# Changing a minibinder against an archaeal AsnC family regulator

The target was an AsnC family transcriptional regulator from a Thermoprotei archaeon.

Target sequence: MDALDLKILKLLSSNARLSFNEIAKRLKVSPATIAARIRKMEKKGILSGYTIKLDYEKLGFGIEAFIEVTFSRGMLIETEKRIAKLPGVIAVYDITGESDALVHVVVRDKKELSNLIKSILTLTYVERTVTKIVLNKIKENMTDVLSSIR

Starting binder sequence: DFEEHPDRAKSRFTEEFLLELFDFAFELLKKYRDKDLSVEIENDPGGAIFIVTVGDKKYVFYAKDGKLEKIQ

Every structure, and every verdict on how a change affected binding, was computed rather than measured.

## 1. E15V

With E15V, the binder was expected to bind more tightly than the starting design. In the binder's first helix, E15 had rested against target N115 alone, whereas valine also reached S114 and K118. Nearby, binder L19 picked up target K111, and binder F22 picked up target K110. A compact nonpolar side chain probably let the two helices settle together better. This variant became the baseline.

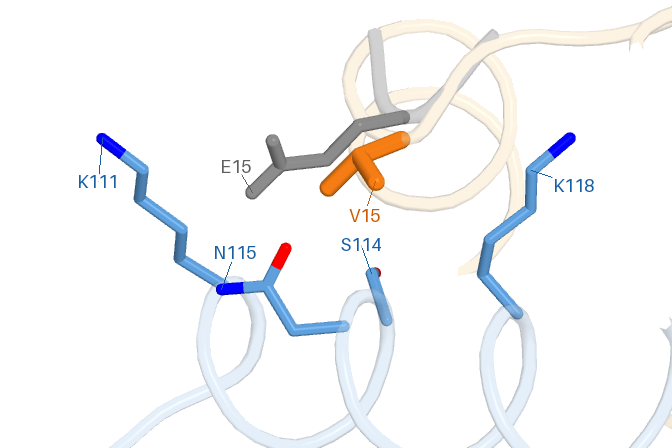
E15V with target K111, S114, N115 and K118, showing the old side chain in gray, the new one in orange and target residues in blue. Here and below, any dashes link polar atoms that lie close in one sampled model; the discussion ignores those that don't recur across predictions.

## 2. E42Q

Set against the baseline, E42Q was predicted to come out ahead. On the binder's first strand, E42 had lain against target R128 but also close to the negative charge of target E127. Glutamine, similar in size but neutral, kept the R128 contact and presumably relieved the repulsion. The neighbouring binder N43 also gained packing against E127. The change was carried forward.

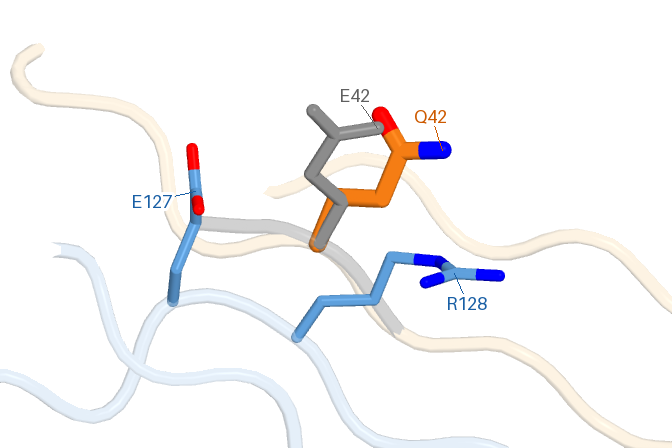
E42Q with target E127 and R128.

## 3. K10R, S11G, S38T and I41V

The modelled grip on the target tightened with K10R, S11G, S38T and I41V. Binder loop positions 10 and 11 had made no lasting contact. Now R10 lay against target T122 and Y125 and hydrogen-bonded to the V126 backbone, while G11 grazed target K118, L121 and T122.

On the binder's first strand, T38 added target V130 to the existing K132 contact. V41, like isoleucine before it, touched target L121 and paired with the T129 backbone. Elsewhere, binder N43 traded packing against target E127 for L121, and binder L18 lost target K118. The broader loop and strand contacts may explain the gain, but no single change could be credited. All four entered the baseline.

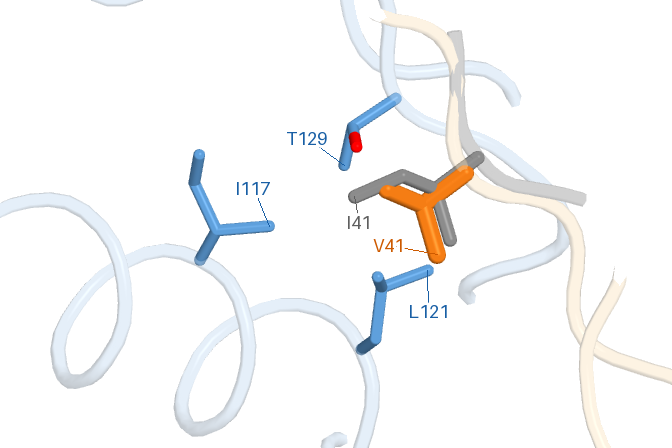
I41V with target I117, L121 and T129.

## 4. T53S

Introducing T53S left the predicted affinity about the same. Position 53 sat on the binder's second strand, where neither threonine nor serine engaged the target steadily, so removing a methyl group had little to disturb at the interface. The baseline was retained.

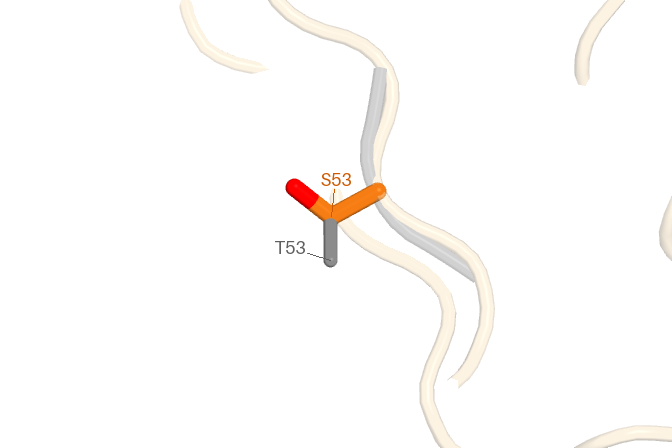
T53S, with no target residue near enough to be drawn.

## 5. R10K and T14S

Compared with the baseline, the variant carrying R10K and T14S was computed to bind more weakly. In the binder loop, lysine preserved the hydrogen bond to the target V126 backbone but lost arginine's packing against T122 and Y125. Binder position 14 only brushed target K118 with either residue. Arginine's broad, flat guanidinium group may have offered a better surface, although the two changes were not separated. Neither was kept.

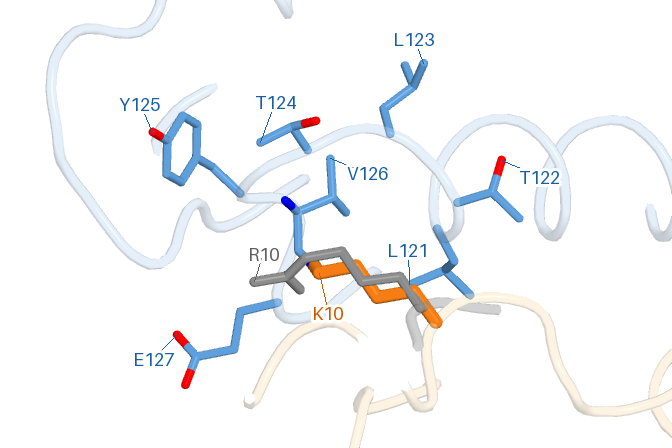
R10K with target L121 through E127.

## 6. F17D and T53S

Together, F17D and T53S strengthened predicted binding. Because T53S alone had made little difference, the gain pointed to F17D in the binder's first helix. Neither position had a stable target contact before or after, so their own contacts did not explain the result.

Binder L18 did regain target K118, and binder N43 regained its packing against target E127. Exchanging a possibly exposed aromatic ring for a water-friendly carboxylate may therefore have helped indirectly. Both changes joined the baseline.

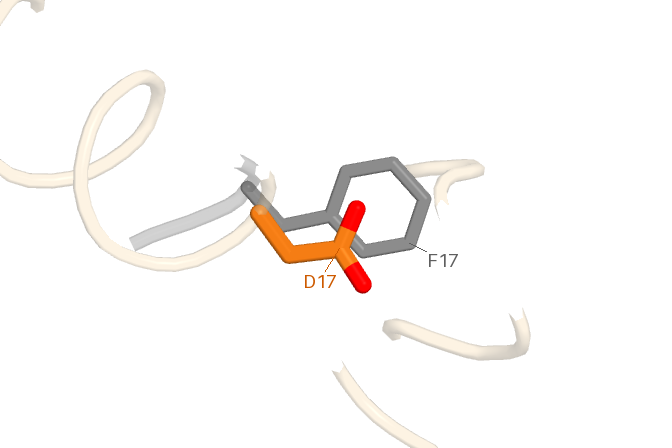
F17D, with no target residue within drawing range.

## 7. R10I, G11D, F13D and T38L

With R10I, G11D, F13D and T38L, the binder was expected to bind far less tightly. Its loop largely let go. I10 lacked arginine's hydrogen bond to target V126, and D11 lost glycine's backbone bond to target K118. D13 gave up both a backbone bond to K118 and the ring's packing against target K118 and L121. On the binder strand, L38 held target K132 but lost V130.

Loss of the loop's attachments was a plausible cause, though the damage could not be divided among the changes. The variant was discarded.

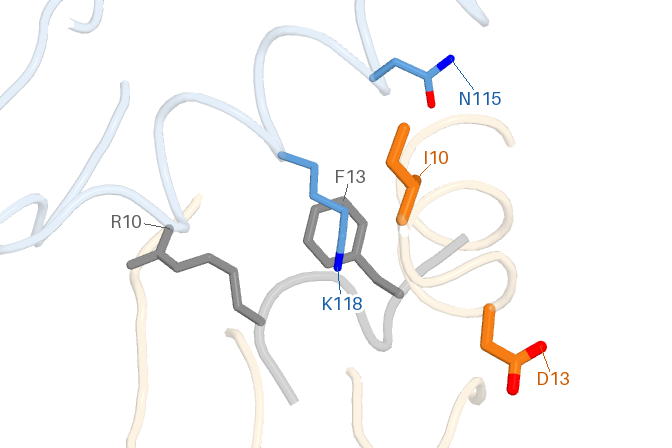
R10I and F13D with target N115 and K118, the old binder overlaid on the new pose.

## 8. D7A

In a comparison with the baseline, D7A was predicted to finish roughly level. This binder loop position had no persistent target contact as aspartate or alanine. The backbone hydrogen bond from binder G11 to target K118 disappeared, suggesting that this bond was dispensable on its own. D7A was not adopted.

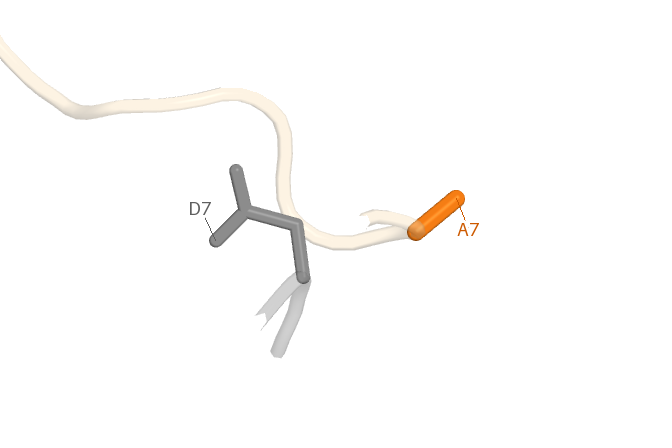
D7A, with the old binder overlaid on the new pose and no target residue close enough to show.

## 9. D1E and L18F

The computed grip loosened greatly with D1E and L18F. Binder position 1 stayed clear of lasting contact in both forms. In the binder's first helix, L18 had nestled against target S114, I117 and K118, and phenylalanine met the same residues, so the contacts left the drop unexplained. A larger, rigid ring may have fitted poorly between the helices, but L18F was not tried alone. The baseline stood.

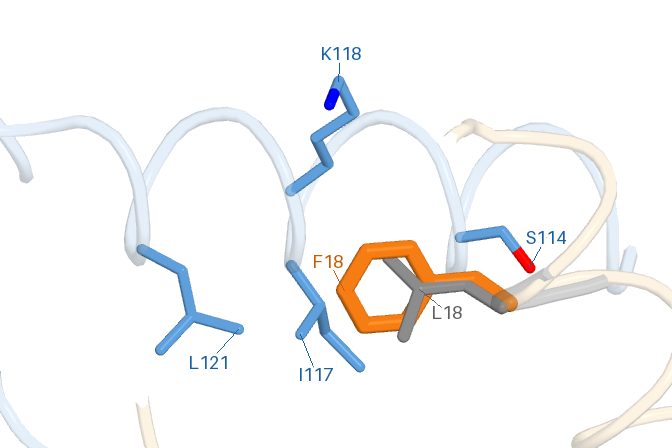
L18F with target S114, I117, K118 and L121.

## 10. F2W, L18V, D23S and R33A

Introducing F2W, L18V, D23S and R33A left the modelled affinity essentially unchanged. In the binder helix, V18 retained target S114 and I117 but no longer reached K118. S23 lost aspartate's salt bridge to target K110, and binder F22 also lost that lysine. In the binder loops, W2 skimmed target R73, while position 33 remained unengaged.

A smaller aliphatic residue at 18 and a missing salt bridge thus seemed tolerable, unless the other changes compensated. None was carried forward.

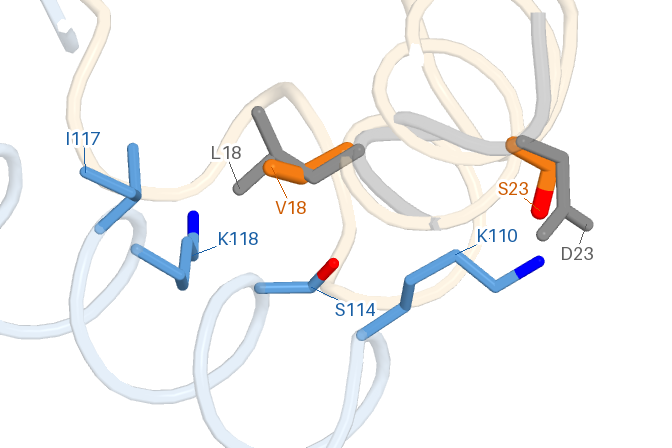
L18V and D23S with target K110, S114, I117 and K118.

## 11. A63S and K70Q

The variant with A63S and K70Q was predicted to bind about as well as the baseline. These positions, on the binder's third and fourth strands, had no steady hold on the target before or after. Elsewhere, binder R10 exchanged its bond to target V126 for packing against T124, and binder G11 gained a backbone bond to target L121. Binder L18 and N43 lost packing against target K118 and E127, respectively. These shifts may have balanced out, and the baseline was kept.

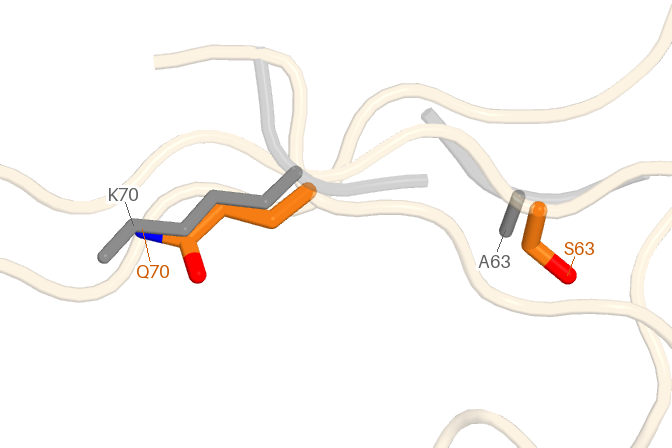
A63S and K70Q, with no target residue near enough to appear.

## 12. G11K, D23E, E40W and V41L

Combined, G11K, D23E, E40W and V41L sharply weakened predicted binding. In the binder loop, K11 lost the backbone bond to target K118, and in the helix, E23 kept its charge but not the salt bridge to target K110. On the strand, W40 still covered target R128 and V130 but could not form a salt bridge. L41 reproduced valine's contacts.

Binder R10, F22 and T38 also lost their links to target V126, K110 and V130, respectively. Several of these losses had been tolerated in other variants, so their accumulation, or the altered strand, may have been responsible. The changes were dropped.

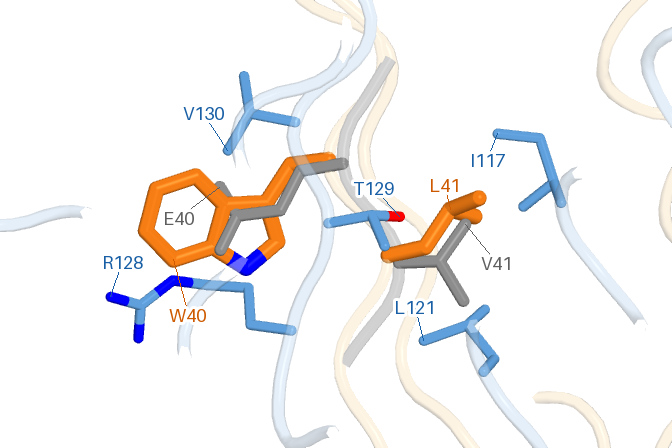
V41L and E40W with target I117, L121, R128, T129 and V130.

## 13. L18R

With L18R alone, the binder was expected to hold the target much less tightly. Arginine formed hydrogen bonds to target S114 and N115, but abandoned the nonpolar I117 and brought a positive charge beside K118. Binder F13 lost its bond to target K118 and its packing against L121, and binder V15 lost target S114.

New hydrogen bonds apparently could not repay the lost hydrophobic packing and the charge repulsion. Together with the phenylalanine and valine variants, this suggested a site suited to a modest aliphatic side chain. L18 stayed.

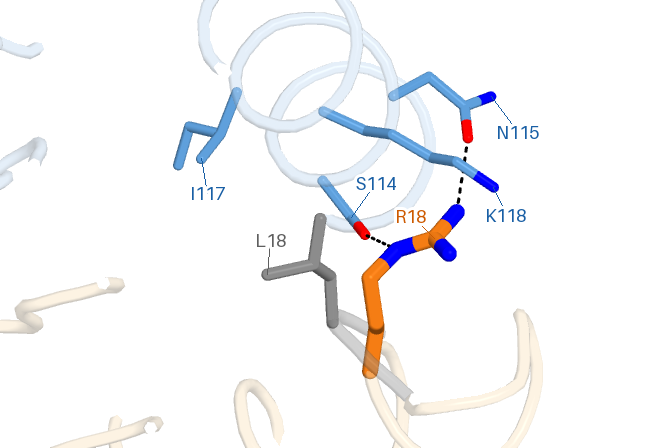
L18R with target S114, N115, I117 and K118.

## 14. F13D and V39W

The pairing of F13D and V39W was predicted to fall far behind the baseline. Binder F13 had tied the loop to target K118 and L121, while V39 on the first strand had paired with the target T131 backbone. The variant could not be placed reliably on the target, so its contacts were unknown. Removing the loop's ring or crowding the strand with tryptophan could each have contributed. Neither change was retained.

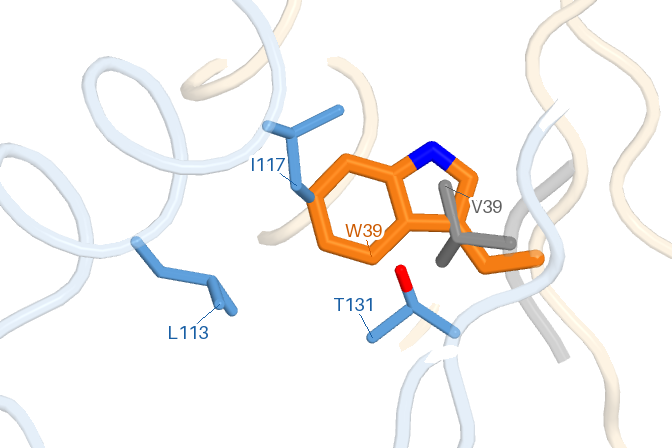
V39W with target L113, I117 and T131.

## 15. D23N

The modelled grip of the D23N variant neither tightened nor loosened appreciably. In the binder helix, asparagine replaced the salt bridge to target K110 with a hydrogen bond and packing, while binder N43 lost its packing against target E127. As the serine variant had hinted, position 23 did not seem to need a charge. The baseline kept D23.

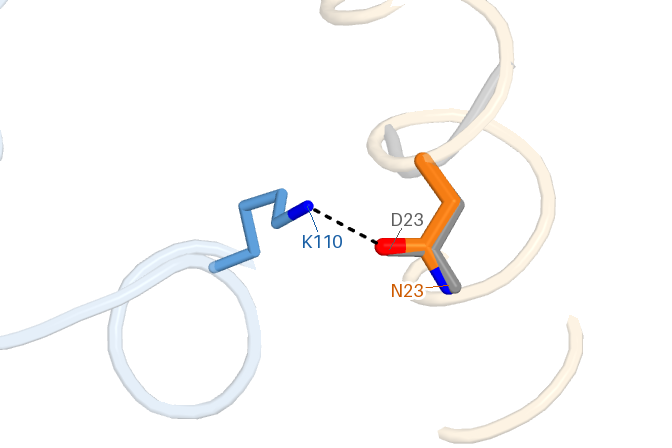
D23N with target K110.

## 16. G11D and F26T

Introducing G11D and F26T decreased the predicted affinity. In the binder helix, F26 had spanned target I63, K110 and I133, whereas the small, polar threonine merely brushed K110. In the loop, D11 lost the backbone bond to target K118, making only glancing contact with it and T122. Since that bond had vanished harmlessly with D7A, uncovering the two isoleucines was a plausible cause, though neither change was isolated. Both were set aside.

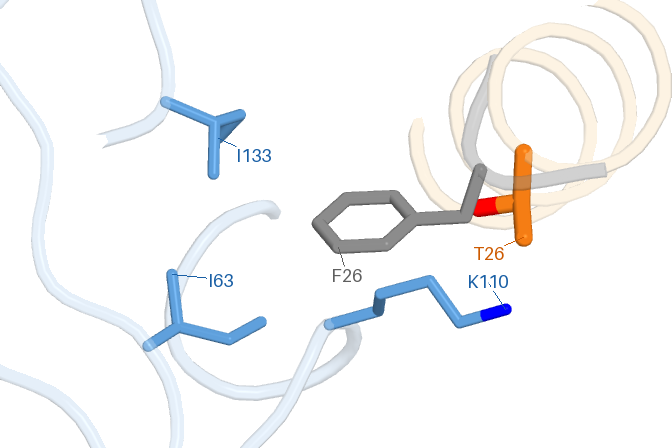
F26T with target I63, K110 and I133.

## The resulting design

The best design was variant 6, carrying K10R, S11G, E15V, F17D, S38T, I41V, E42Q and T53S. It was predicted to bind far better than the starting binder, with a confidently modelled interface.

Final binder sequence: DFEEHPDRARGRFTVEDLLELFDFAFELLKKYRDKDLTVEVQNDPGGAIFIVSVGDKKYVFYAKDGKLEKIQ

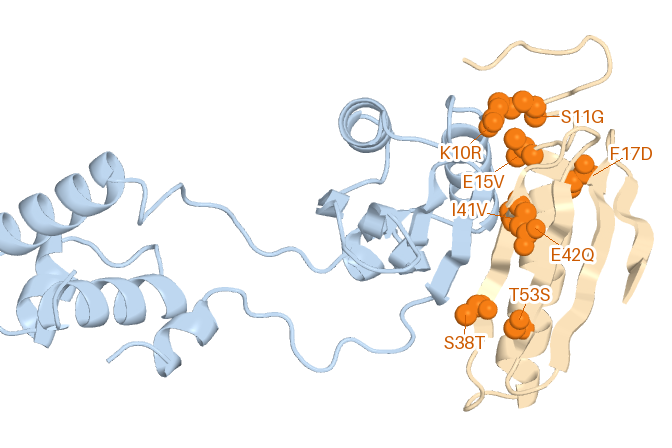
The whole final complex, with the target in pale blue, the binder in pale orange and side chains that differ from the start as orange spheres.

## What this target wanted from a binder

The predictions favored a helix with a nonpolar face: valine at binder position 15, a modest aliphatic residue at 18 against target I117, and L19, F22, F26 and L29 extending across the target surface. Position 23 accepted aspartate or a small neutral polar residue, and position 17, off the interface, did better as aspartate than as phenylalanine.

They also favored a strand paired through the backbones of binder V39, V41 and N43 with target T131, T129 and E127. Along it, the best design had threonine at 38, glutamate at 40 facing target R128, and neutral glutamine at 42 beside target E127. In the binder loop, the favored combination was R10, G11 and an aromatic F13, reaching target V126, K118 and L121.

The clearest things to avoid were like charges near target K118 or E127. Aspartate at binder position 11 or 13, replacement of R10, bulky rings at 18, 39 or 40, and loss of the ring at 26 all appeared in variants with weaker predicted binding, but always alongside other changes, so those warnings were less certain.